# Binder substitutions at the interface with a bacterial DUF3806 domain-containing protein

The target was a bacterial DUF3806 domain-containing protein.

Target sequence: MDDQEVKNKIQQMADEAVKRASDNAINLDYTNESVTTVEAILIEMFGDAQDLELTEENYIHMSEVWGAYLGETLIRNLTRGYWDFDEERKAYVVRLNDLSVYFPTEVYQVLKSGLVENVIDLYIDVYNQHSPVPIQL

Starting minibinder sequence: GYNFKNVSPETLRKIEEIIEMLREGKMDLAYEKAAKDGVDLNDKEVQLYAKKLYMEKMLGMPVKIKQ

The two are predicted to dock like this:
Amino acid sequence: MDDQEVKNKIQQMADEAVKRASDNAINLDYTNESVTTVEAILIEMFGDAQDLELTEENYIHMSEVWGAYLGETLIRNLTRGYWDFDEERKAYVVRLNDLSVYFPTEVYQVLKSGLVENVIDLYIDVYNQHSPVPIQL
Amino acid sequence: GYNFKNVSPETLRKIEEIIEMLREGKMDLAYEKAAKDGVDLNDKEVQLYAKKLYMEKMLGMPVKIKQ
């Protein structure tokens, strides 16, 4: 995928997260604070999924939508980093200097395991490594 | 398994409205409406339908309840 195509797809998916949250009366605003709101959303989706028949396509879509939101939120608040598509892994990735952060892959894993803190802790750790002012969420 | 075919479309709409009130944080209105409409929010089928609705809205795709 070329750089513009990656950017366009990510923006579409991140904005979908905002729309889907809004459809459930939840406001997402691309702030660091909204990451705790995403944590609550992922916790509920994992719990509800135990009683539902979700397909692999459903999990991939959720992972990309919410992973795009988290990575886009990170980039906007750091004012650093860019999106890439890793052709070998077939995954969207945030590039920050020599670091590669696979938010959609991590969301996929936490939606399967229920260990939702893993993706939230990843966000916080990466943010604090690249910001002069740390956050606590 | 659970079979929503035994629940009228009108009852499903009442449940949807109550669930939306709960999502909006309108707890007193939601409980008042549930009592008025005869909807038991502790009923397992109501709870499963609420989970289905939440996931469908979050996914933008239809979802089935496990049998």
């Amino acid at each position: 995928m070329d750089d513009q195509e990656v950017k366009n797809k990510i923006q579409q998916m991140a904005d979908e997260a905002v729309k889907r949250a809004s459809d459930n009366a939840i406001n997402l605003d691309y702030t660091n604070e909204s990451v705790t709101t995403v944590e609550a959303i992922l916790i509920e989706m994992f719990g509800d999924a135990q009683d539902l028949e979700l397909t692999e396509e459903n999990y991939i879509h959720m992972s990309e939508v919410w992973g795009a939101y988290l990575g886009e939120t990170l980039i906007r608040n750091l004012t650093r980093g860019y999106w890439d598509f890793d052709e070998e892994r077939k995954a969207y990735v945030v590039r920050l200097n020599d670091l590669s952060v696979y938010f959609p892959t991590e969301v996929y894993q936490v939606l399967k395991s229920g260990l939702v803190e893993n993706v939230i802790d990843l966000y916080i750790d990466v943010y604090n490594q690249h910001s002069p002012v740390p956050i606590q969420l | 398994g659970y079979n929503f075919k035994n629940v009228s479309p009108e009852t499903l709409r009442k449940i949807e409205e109550i669930i939306e009130m709960l999502r909006e944080g309108k707890m007193d209105l939601a409980y008042e409406k549930a009592a008025k409409d005869g909807v038991d929010l502790n009923d397992k089928e109501v709870q499963l339908y609420a989970k289905k609705l939440y996931m469908e809205k979050m996914l933008g795709m239809p979802v089935k309840i496990k049998q």

All structures and binding effects described here were computed, and would need to be confirmed by experiment.

## The second helix and its flanking residues

The first design changed L to M at position 48 and K to Q at position 57, both in the binder's second helix. L48 had rested against target D51, and K57 against target D23 and N24. Computed binding went down relative to the starting baseline. M48 kept its contact and Q57 hydrogen-bonded to target N24, but binder M58 lost target A21, N24 and I41. This looser packing may have outweighed the new bond.

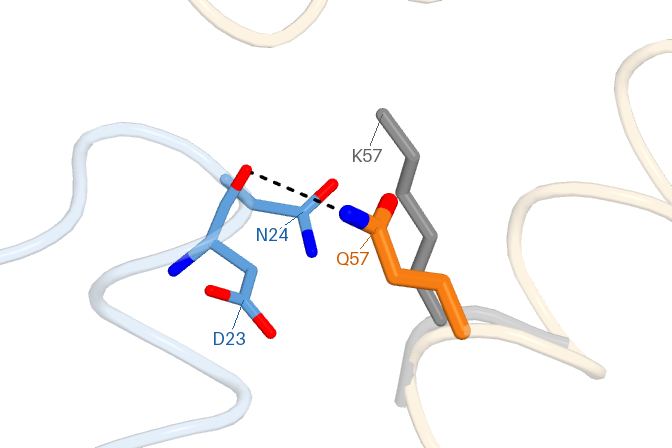
K to Q at position 57 beside target D23 and N24, with the old side chain gray, the new one orange and target residues blue. Each close-up shows one of several predicted models, with close polar atoms joined by dashes; the text counts only contacts that most of the models share.

In the C-terminal loop, V to W at position 63 was paired with K to Y at position 66. V63 had touched target L52 and L54, while K66 lay along target Q50 to E53, making backbone hydrogen bonds. The modelled interface deteriorated severely, and the binder could not be placed reliably. The aromatic rings may have been too bulky for this closely fitted loop.

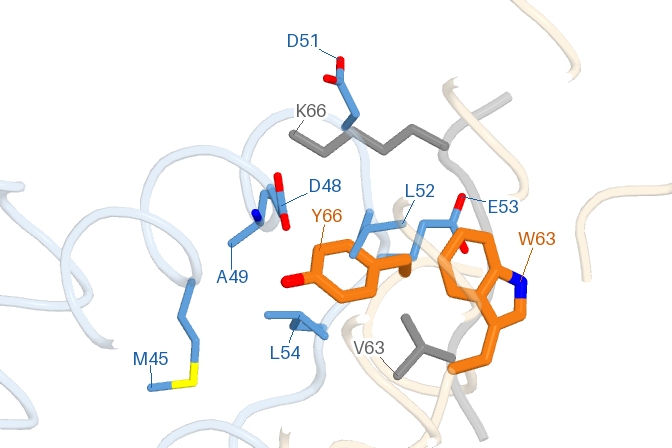
V to W at position 63 and K to Y at position 66, with the variant laid onto the earlier pose near target D51 to L54.

Next came G to H at position 25, in the first helix, and M to G at position 61, in the C-terminal loop. G25 had no stable target partner, and M61 only grazed target N58. The modelled interface improved, and both substitutions entered the baseline. Neither new residue made a lasting contact, although binder Y54 gained a backbone hydrogen bond to target N24. The benefit was probably indirect and could not be assigned to either substitution.

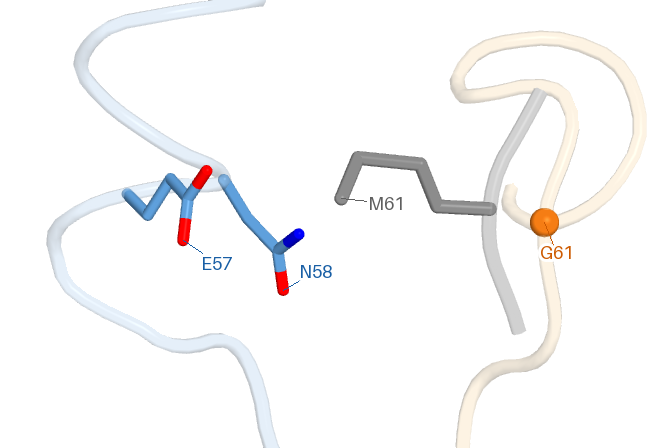
M to G at position 61, near target E57 and N58.

Another design combined L to F at position 48, next to target D51, with K to R at position 57, next to target D23 and N24. The pair was predicted to impair binding. Both residues kept their partners, and R57 added a hydrogen bond to the D23 backbone. However, binder R23 lost its salt bridge to target E44, a possible cost that preserving the charge at position 57 did not prevent.

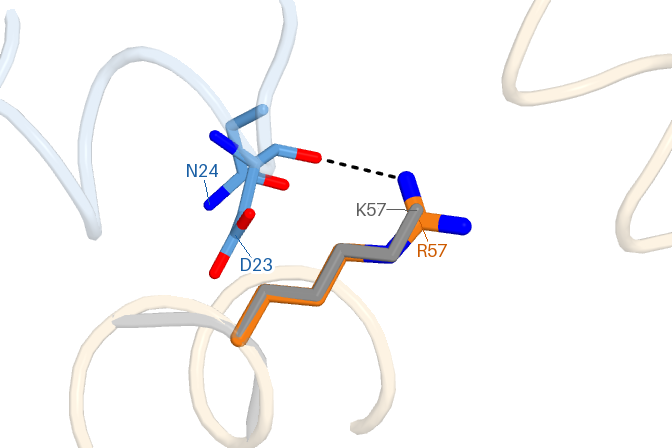
K to R at position 57, with target D23 and N24.

Y to L at position 54 replaced a second-helix residue that contacted target N24 and E44 and made a backbone hydrogen bond to N24. Computed binding fell. Leucine scarcely reached either partner, the salt bridge from binder R23 disappeared, and binder K57 and M58 lost some packing. The larger tyrosine probably helped to seat its neighbours as well as itself.

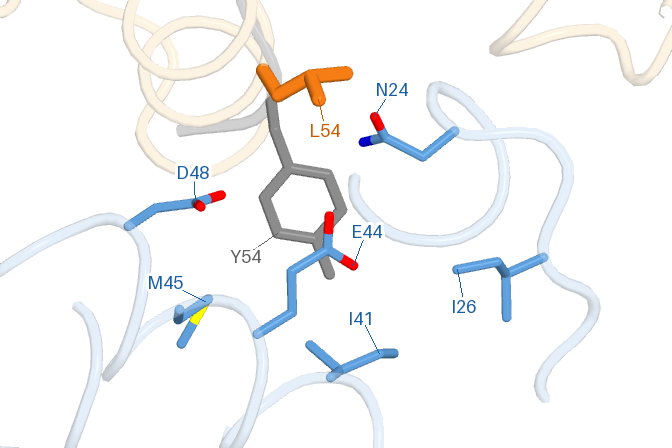
Y to L at position 54, among target residues including N24, E44 and M45.

L to E at position 48 and V to F at position 63 altered the residues touching target D51 and the target leucines L52 and L54, respectively. Computed binding dropped sharply, with no dependable binding geometry. Glutamate could have been repelled by D51, or phenylalanine could have crowded the leucines, but the design did not separate these possibilities.

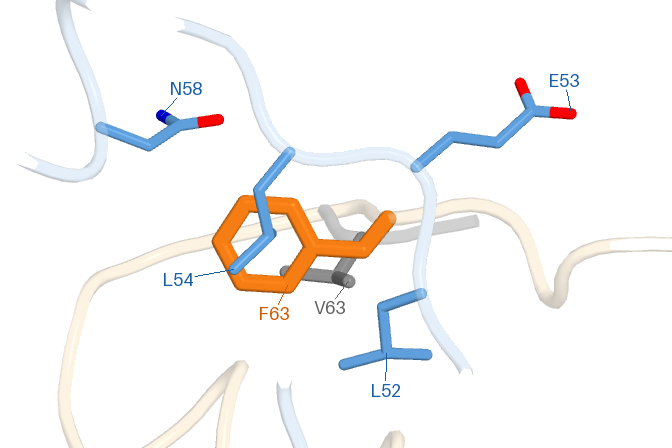
V to F at position 63, near target L52, E53, L54 and N58.

Y to L at position 54 then recurred alongside L to M at position 59. Y54 had engaged target N24 and E44, and L59 target N58 and M62. The modelled interface deteriorated greatly. Binder L54 only brushed N24, whereas M59 retained both partners. Because the loss exceeded that from changing position 54 alone, methionine apparently added a penalty in this background, although its contacts did not show why.

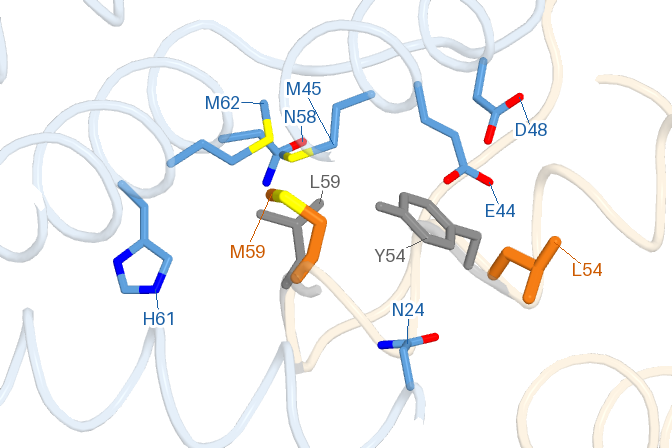
Y to L at position 54 and L to M at position 59, with target N24, E44, N58 and M62.

The following design carried G to Q at position 1 and L to Q at position 59. G1 had marginal contact with target E53, and L59 sat against target N58 and M62. Computed binding declined. Q1 found no stable partner, Q59 hydrogen-bonded to N58 while still touching M62, and binder Y54 lost its backbone hydrogen bond. A polar amide may have suited this partly hydrophobic site less well than leucine, though its effect was not isolated.

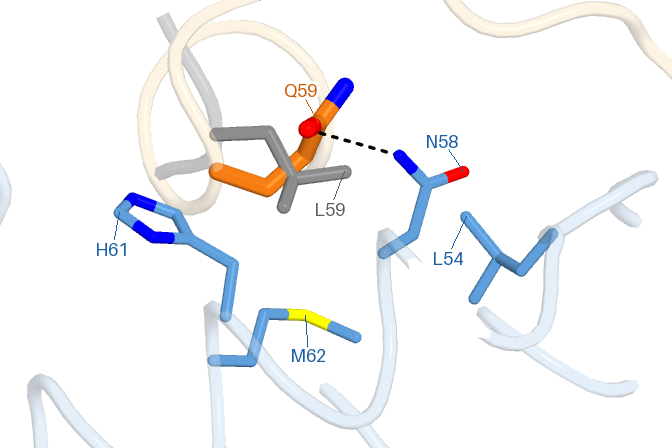
L to Q at position 59, beside target L54, N58, H61 and M62.

E to K at position 10, a first-helix site without persistent target contact, accompanied Y to L at position 54, which removed the ring next to target N24 and E44. This combination was predicted to impair binding. K10 remained unengaged, binder L54 made only glancing contacts, and binder M58 lost target A21 and W66. The charge reversal evidently did not compensate for the missing tyrosine.

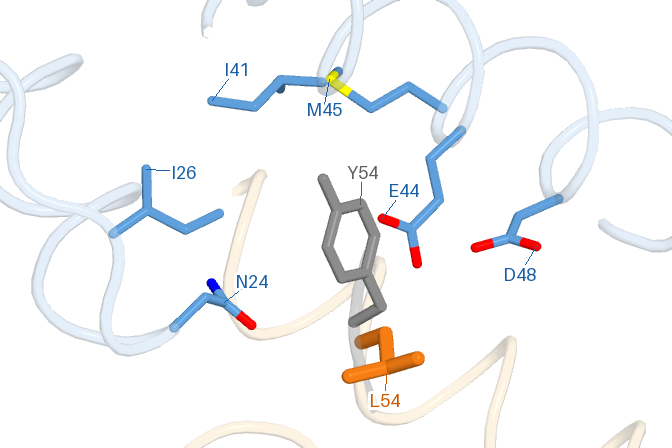
Y to L at position 54, shown with target N24, E44 and D48.

Q to L at position 47 changed a second-helix residue that had no regular target partner. Computed binding was essentially unchanged, and the baseline was retained. Leucine also stayed out of the interface, which probably explained why exchanging a polar side chain for a hydrophobic one mattered little.

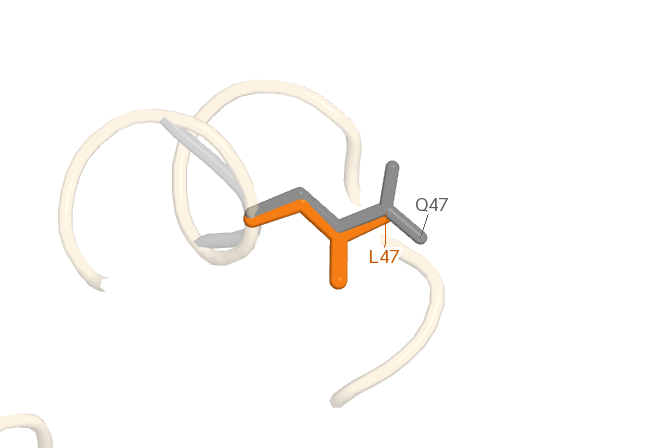
Q to L at position 47, with no target residue near enough to draw.

K to Y at position 57 replaced the lysine lying against target D23 and N24. The modelled interface deteriorated. Tyrosine only skimmed target R20, D23 and N24, while binder R23 lost its salt bridge and binder Y54 its backbone hydrogen bond. A flexible, positive side chain seemed better suited than a rigid ring to this polar edge.

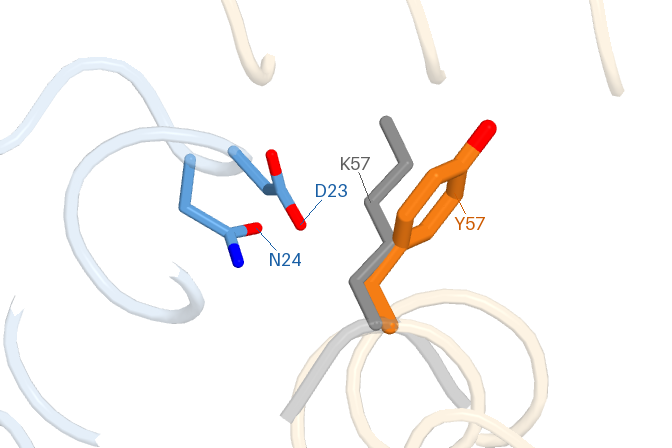
K to Y at position 57, next to target D23 and N24.

V to M at position 46 lengthened a second-helix side chain that lacked sustained contact with the target. Computed binding went up, and this design became the baseline. M46 made no stable target contact either, but the pose shifted: binder Y2 now met target I43, and binder F4 met target E39 and N118. Binder Y54 gave up its backbone hydrogen bond and its contact with target E44. Methionine may have altered packing within the binder in a way that brought the N-terminal loop onto the target.

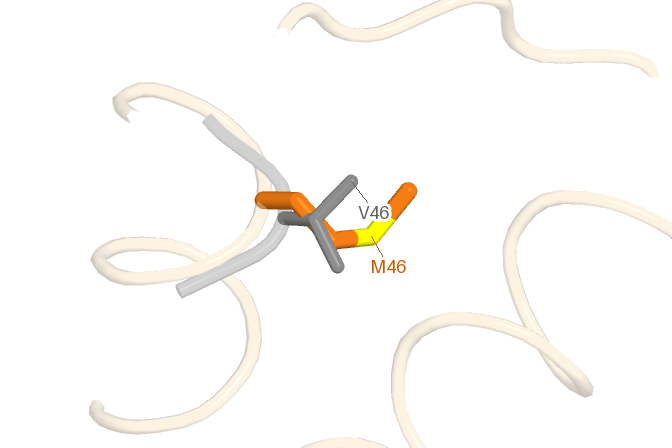
V to M at position 46, with no target residue within drawing range.

## The N-terminal loop and the first helix

N to L at position 3 was combined with K to Y at position 5. N3 had lightly touched target V116, N118 and D121, and K5 had made a backbone hydrogen bond to D121. The pair was predicted to impair binding severely. Neither replacement held a target contact, the pose shifted, and binder Y2 and F4 lost their recently acquired packing. More hydrophobic residues may have disfavoured the loop conformation that fitted this polar surface.

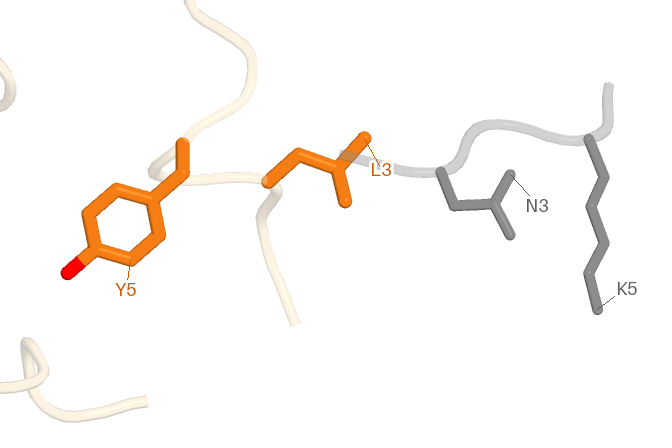
N to L at position 3 and K to Y at position 5, with the old binder laid onto the new pose and no target residue near enough to draw.

The next design changed L to P at position 22 and K to Q at position 64. L22, in the first helix, had nestled against target I26, I41 and E44, while K64 paired backbones with target E53. Computed binding fell steeply. Q64 preserved that pairing, but P22 retained only I26, and several N-terminal contacts disappeared. Proline, which cannot donate a helical backbone hydrogen bond, was the likelier cause.

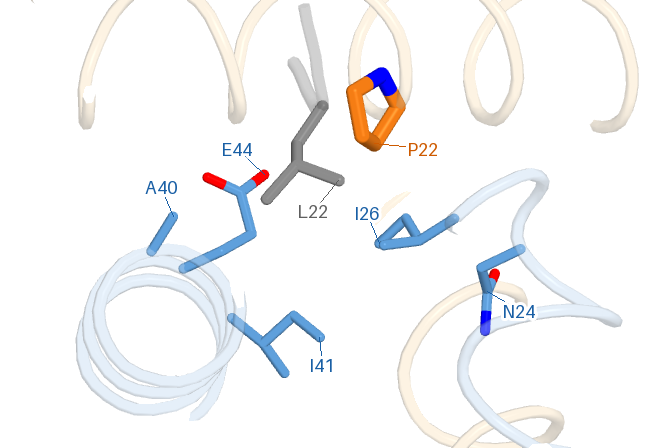
L to P at position 22, among target residues including I26, I41 and E44.

N to H at position 6 replaced a loop residue that touched target I124, hydrogen-bonded to target D125 and made a backbone hydrogen bond to target D121. The modelled interface deteriorated. Histidine kept none of these interactions, and the pose shifted, separating binder Y2 from target I43 and binder F4 from target E39 and N118. The compact asparagine amide probably helped to anchor the whole loop.

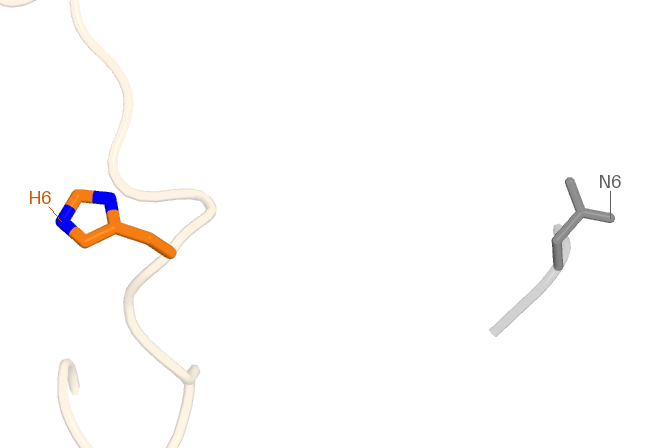
N to H at position 6, with the old binder laid onto the new pose and no target residue in drawing range.

## Contacts across both helices and the N-terminal loop

L to K at position 22 was joined by K to Y at position 57. In this baseline, L22 contacted target I26, I41 and E44, and K57 contacted target N24. Computed binding went down. K22 formed a salt bridge with E44 but lost I41, binder R23 lost its own bridge to E44, and Y57 made only faint contacts. The new charge thus appeared to replace an existing interaction at the expense of hydrophobic packing, although the tyrosine could also have contributed.

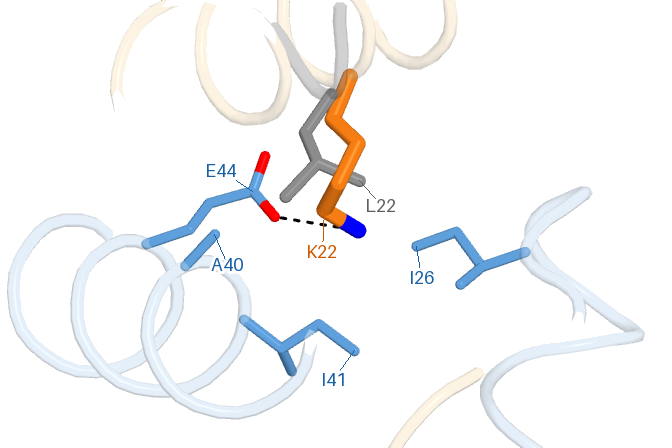
L to K at position 22, with target I26, A40, I41 and E44.

F to Q at position 4 came with K to V at position 57. F4 had lain against target E39, N118 and I120, and K57 against target N24. A large deterioration of the modelled interface followed. V57 touched target D23 and N24, but Q4 had no stable partner, and binder K5 and N6 lost their backbone hydrogen bonds to target D121. These losses suggested that the phenyl ring helped hold the loop in place, without excluding a cost from valine.

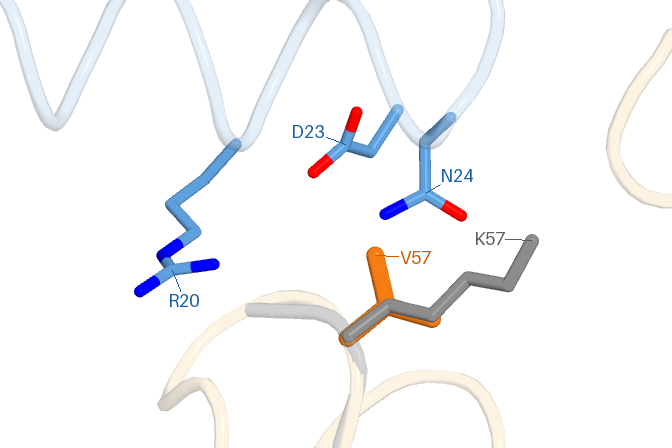
K to V at position 57, near target R20, D23 and N24.

K to R at position 5 and S to A at position 8 both fell in the N-terminal loop. K5 had made a backbone hydrogen bond to target D121, and S8 had bonded to the backbone of target L137. Computed binding stayed about level, so neither was carried forward. R5 kept its backbone bond and added salt bridges to target E117 and D125, while A8 merely grazed L137. The gains and the loss may have cancelled, or each may have mattered little.

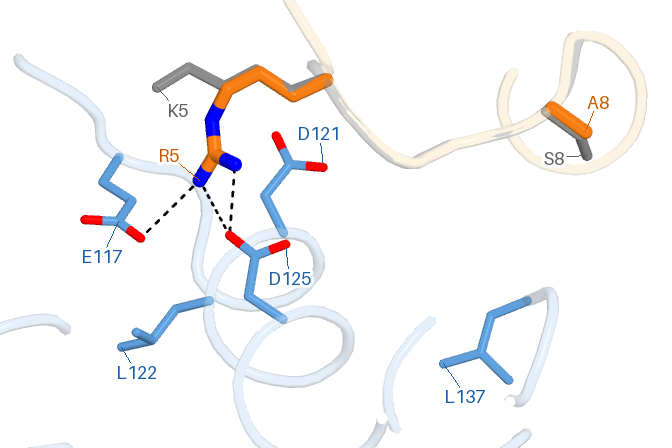
K to R at position 5 and S to A at position 8, with target E117, D121, D125 and L137.

L to V at position 48 and K to G at position 57 shortened the residues facing target D51 and N24, respectively. Together they were predicted to impair binding greatly. V48 still reached D51, but G57 hardly met the target, and a shift in pose removed contacts made by binder Y2 and F4. Both replacements favour helices less than the original residues, so a less stable second helix was a plausible explanation.

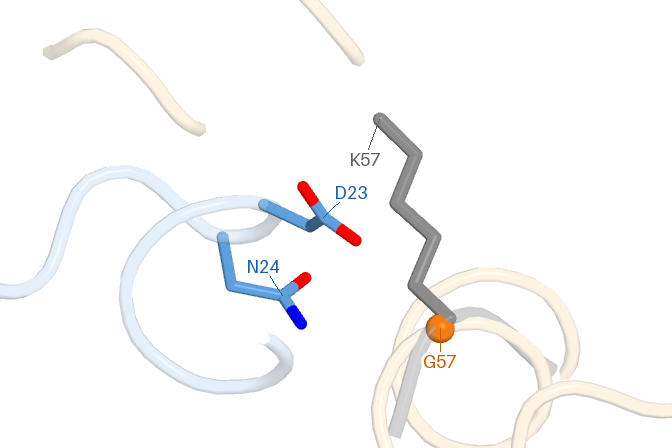
K to G at position 57, beside target D23 and N24.

## The interface as a whole

The best design carried G to H at position 25, V to M at position 46 and M to G at position 61. Its computed binding was far above that of the starting sequence, and its interface was predicted with confidence.

Final sequence: GYNFKNVSPETLRKIEEIIEMLREHKMDLAYEKAAKDGVDLNDKEMQLYAKKLYMEKMLGGPVKIKQ

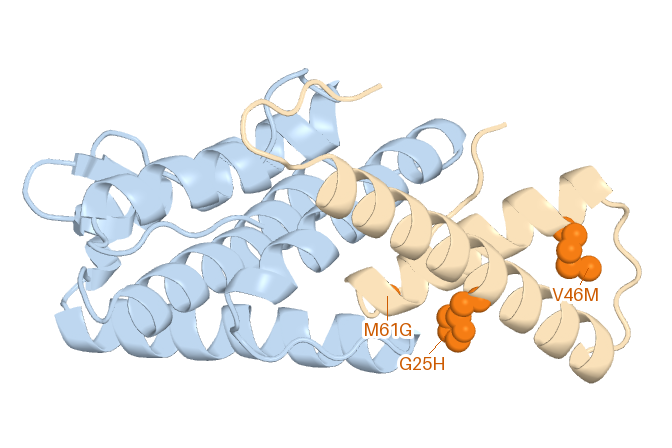
The final complex, with the target pale blue, the binder pale orange and side chains differing from the start shown as orange spheres.

The predictions favoured keeping the main contact residues and making changes around them. None of the retained substitutions made a stable target contact when introduced, although binder H25 lay against target N24 and A25 in the final model.

Hydrophobic side chains carried much of that interface. Binder F4 supplied a ring near target I120, and binder I15, I18, I19 and L22 lined the target helix from T36 to E44. Binder M55, M58, L59 and V63 covered the patch formed by target M45, L52, L54, M62 and W66, with aromatic Y54 of the binder alongside. Around these, binder R23, K26 and K51 supplied positive charges for target E44, D48 and D51. Hydrogen bonds secured both ends, through the small polar binder N6 at target D121 and D125, and through the backbones of binder K64 and K66. Several of these positions were never varied, so their roles rested on modelled contacts alone.

Single substitutions showed that the predictions favoured asparagine over histidine at position 6, tyrosine over leucine at 54, and lysine over tyrosine at 57. With less certainty, the paired substitutions favoured keeping phenylalanine at 4 and leucine at 22, 48 and 59, and avoiding aromatic bulk at 63, negative charge beside target D51, and proline or glycine at helical contact positions.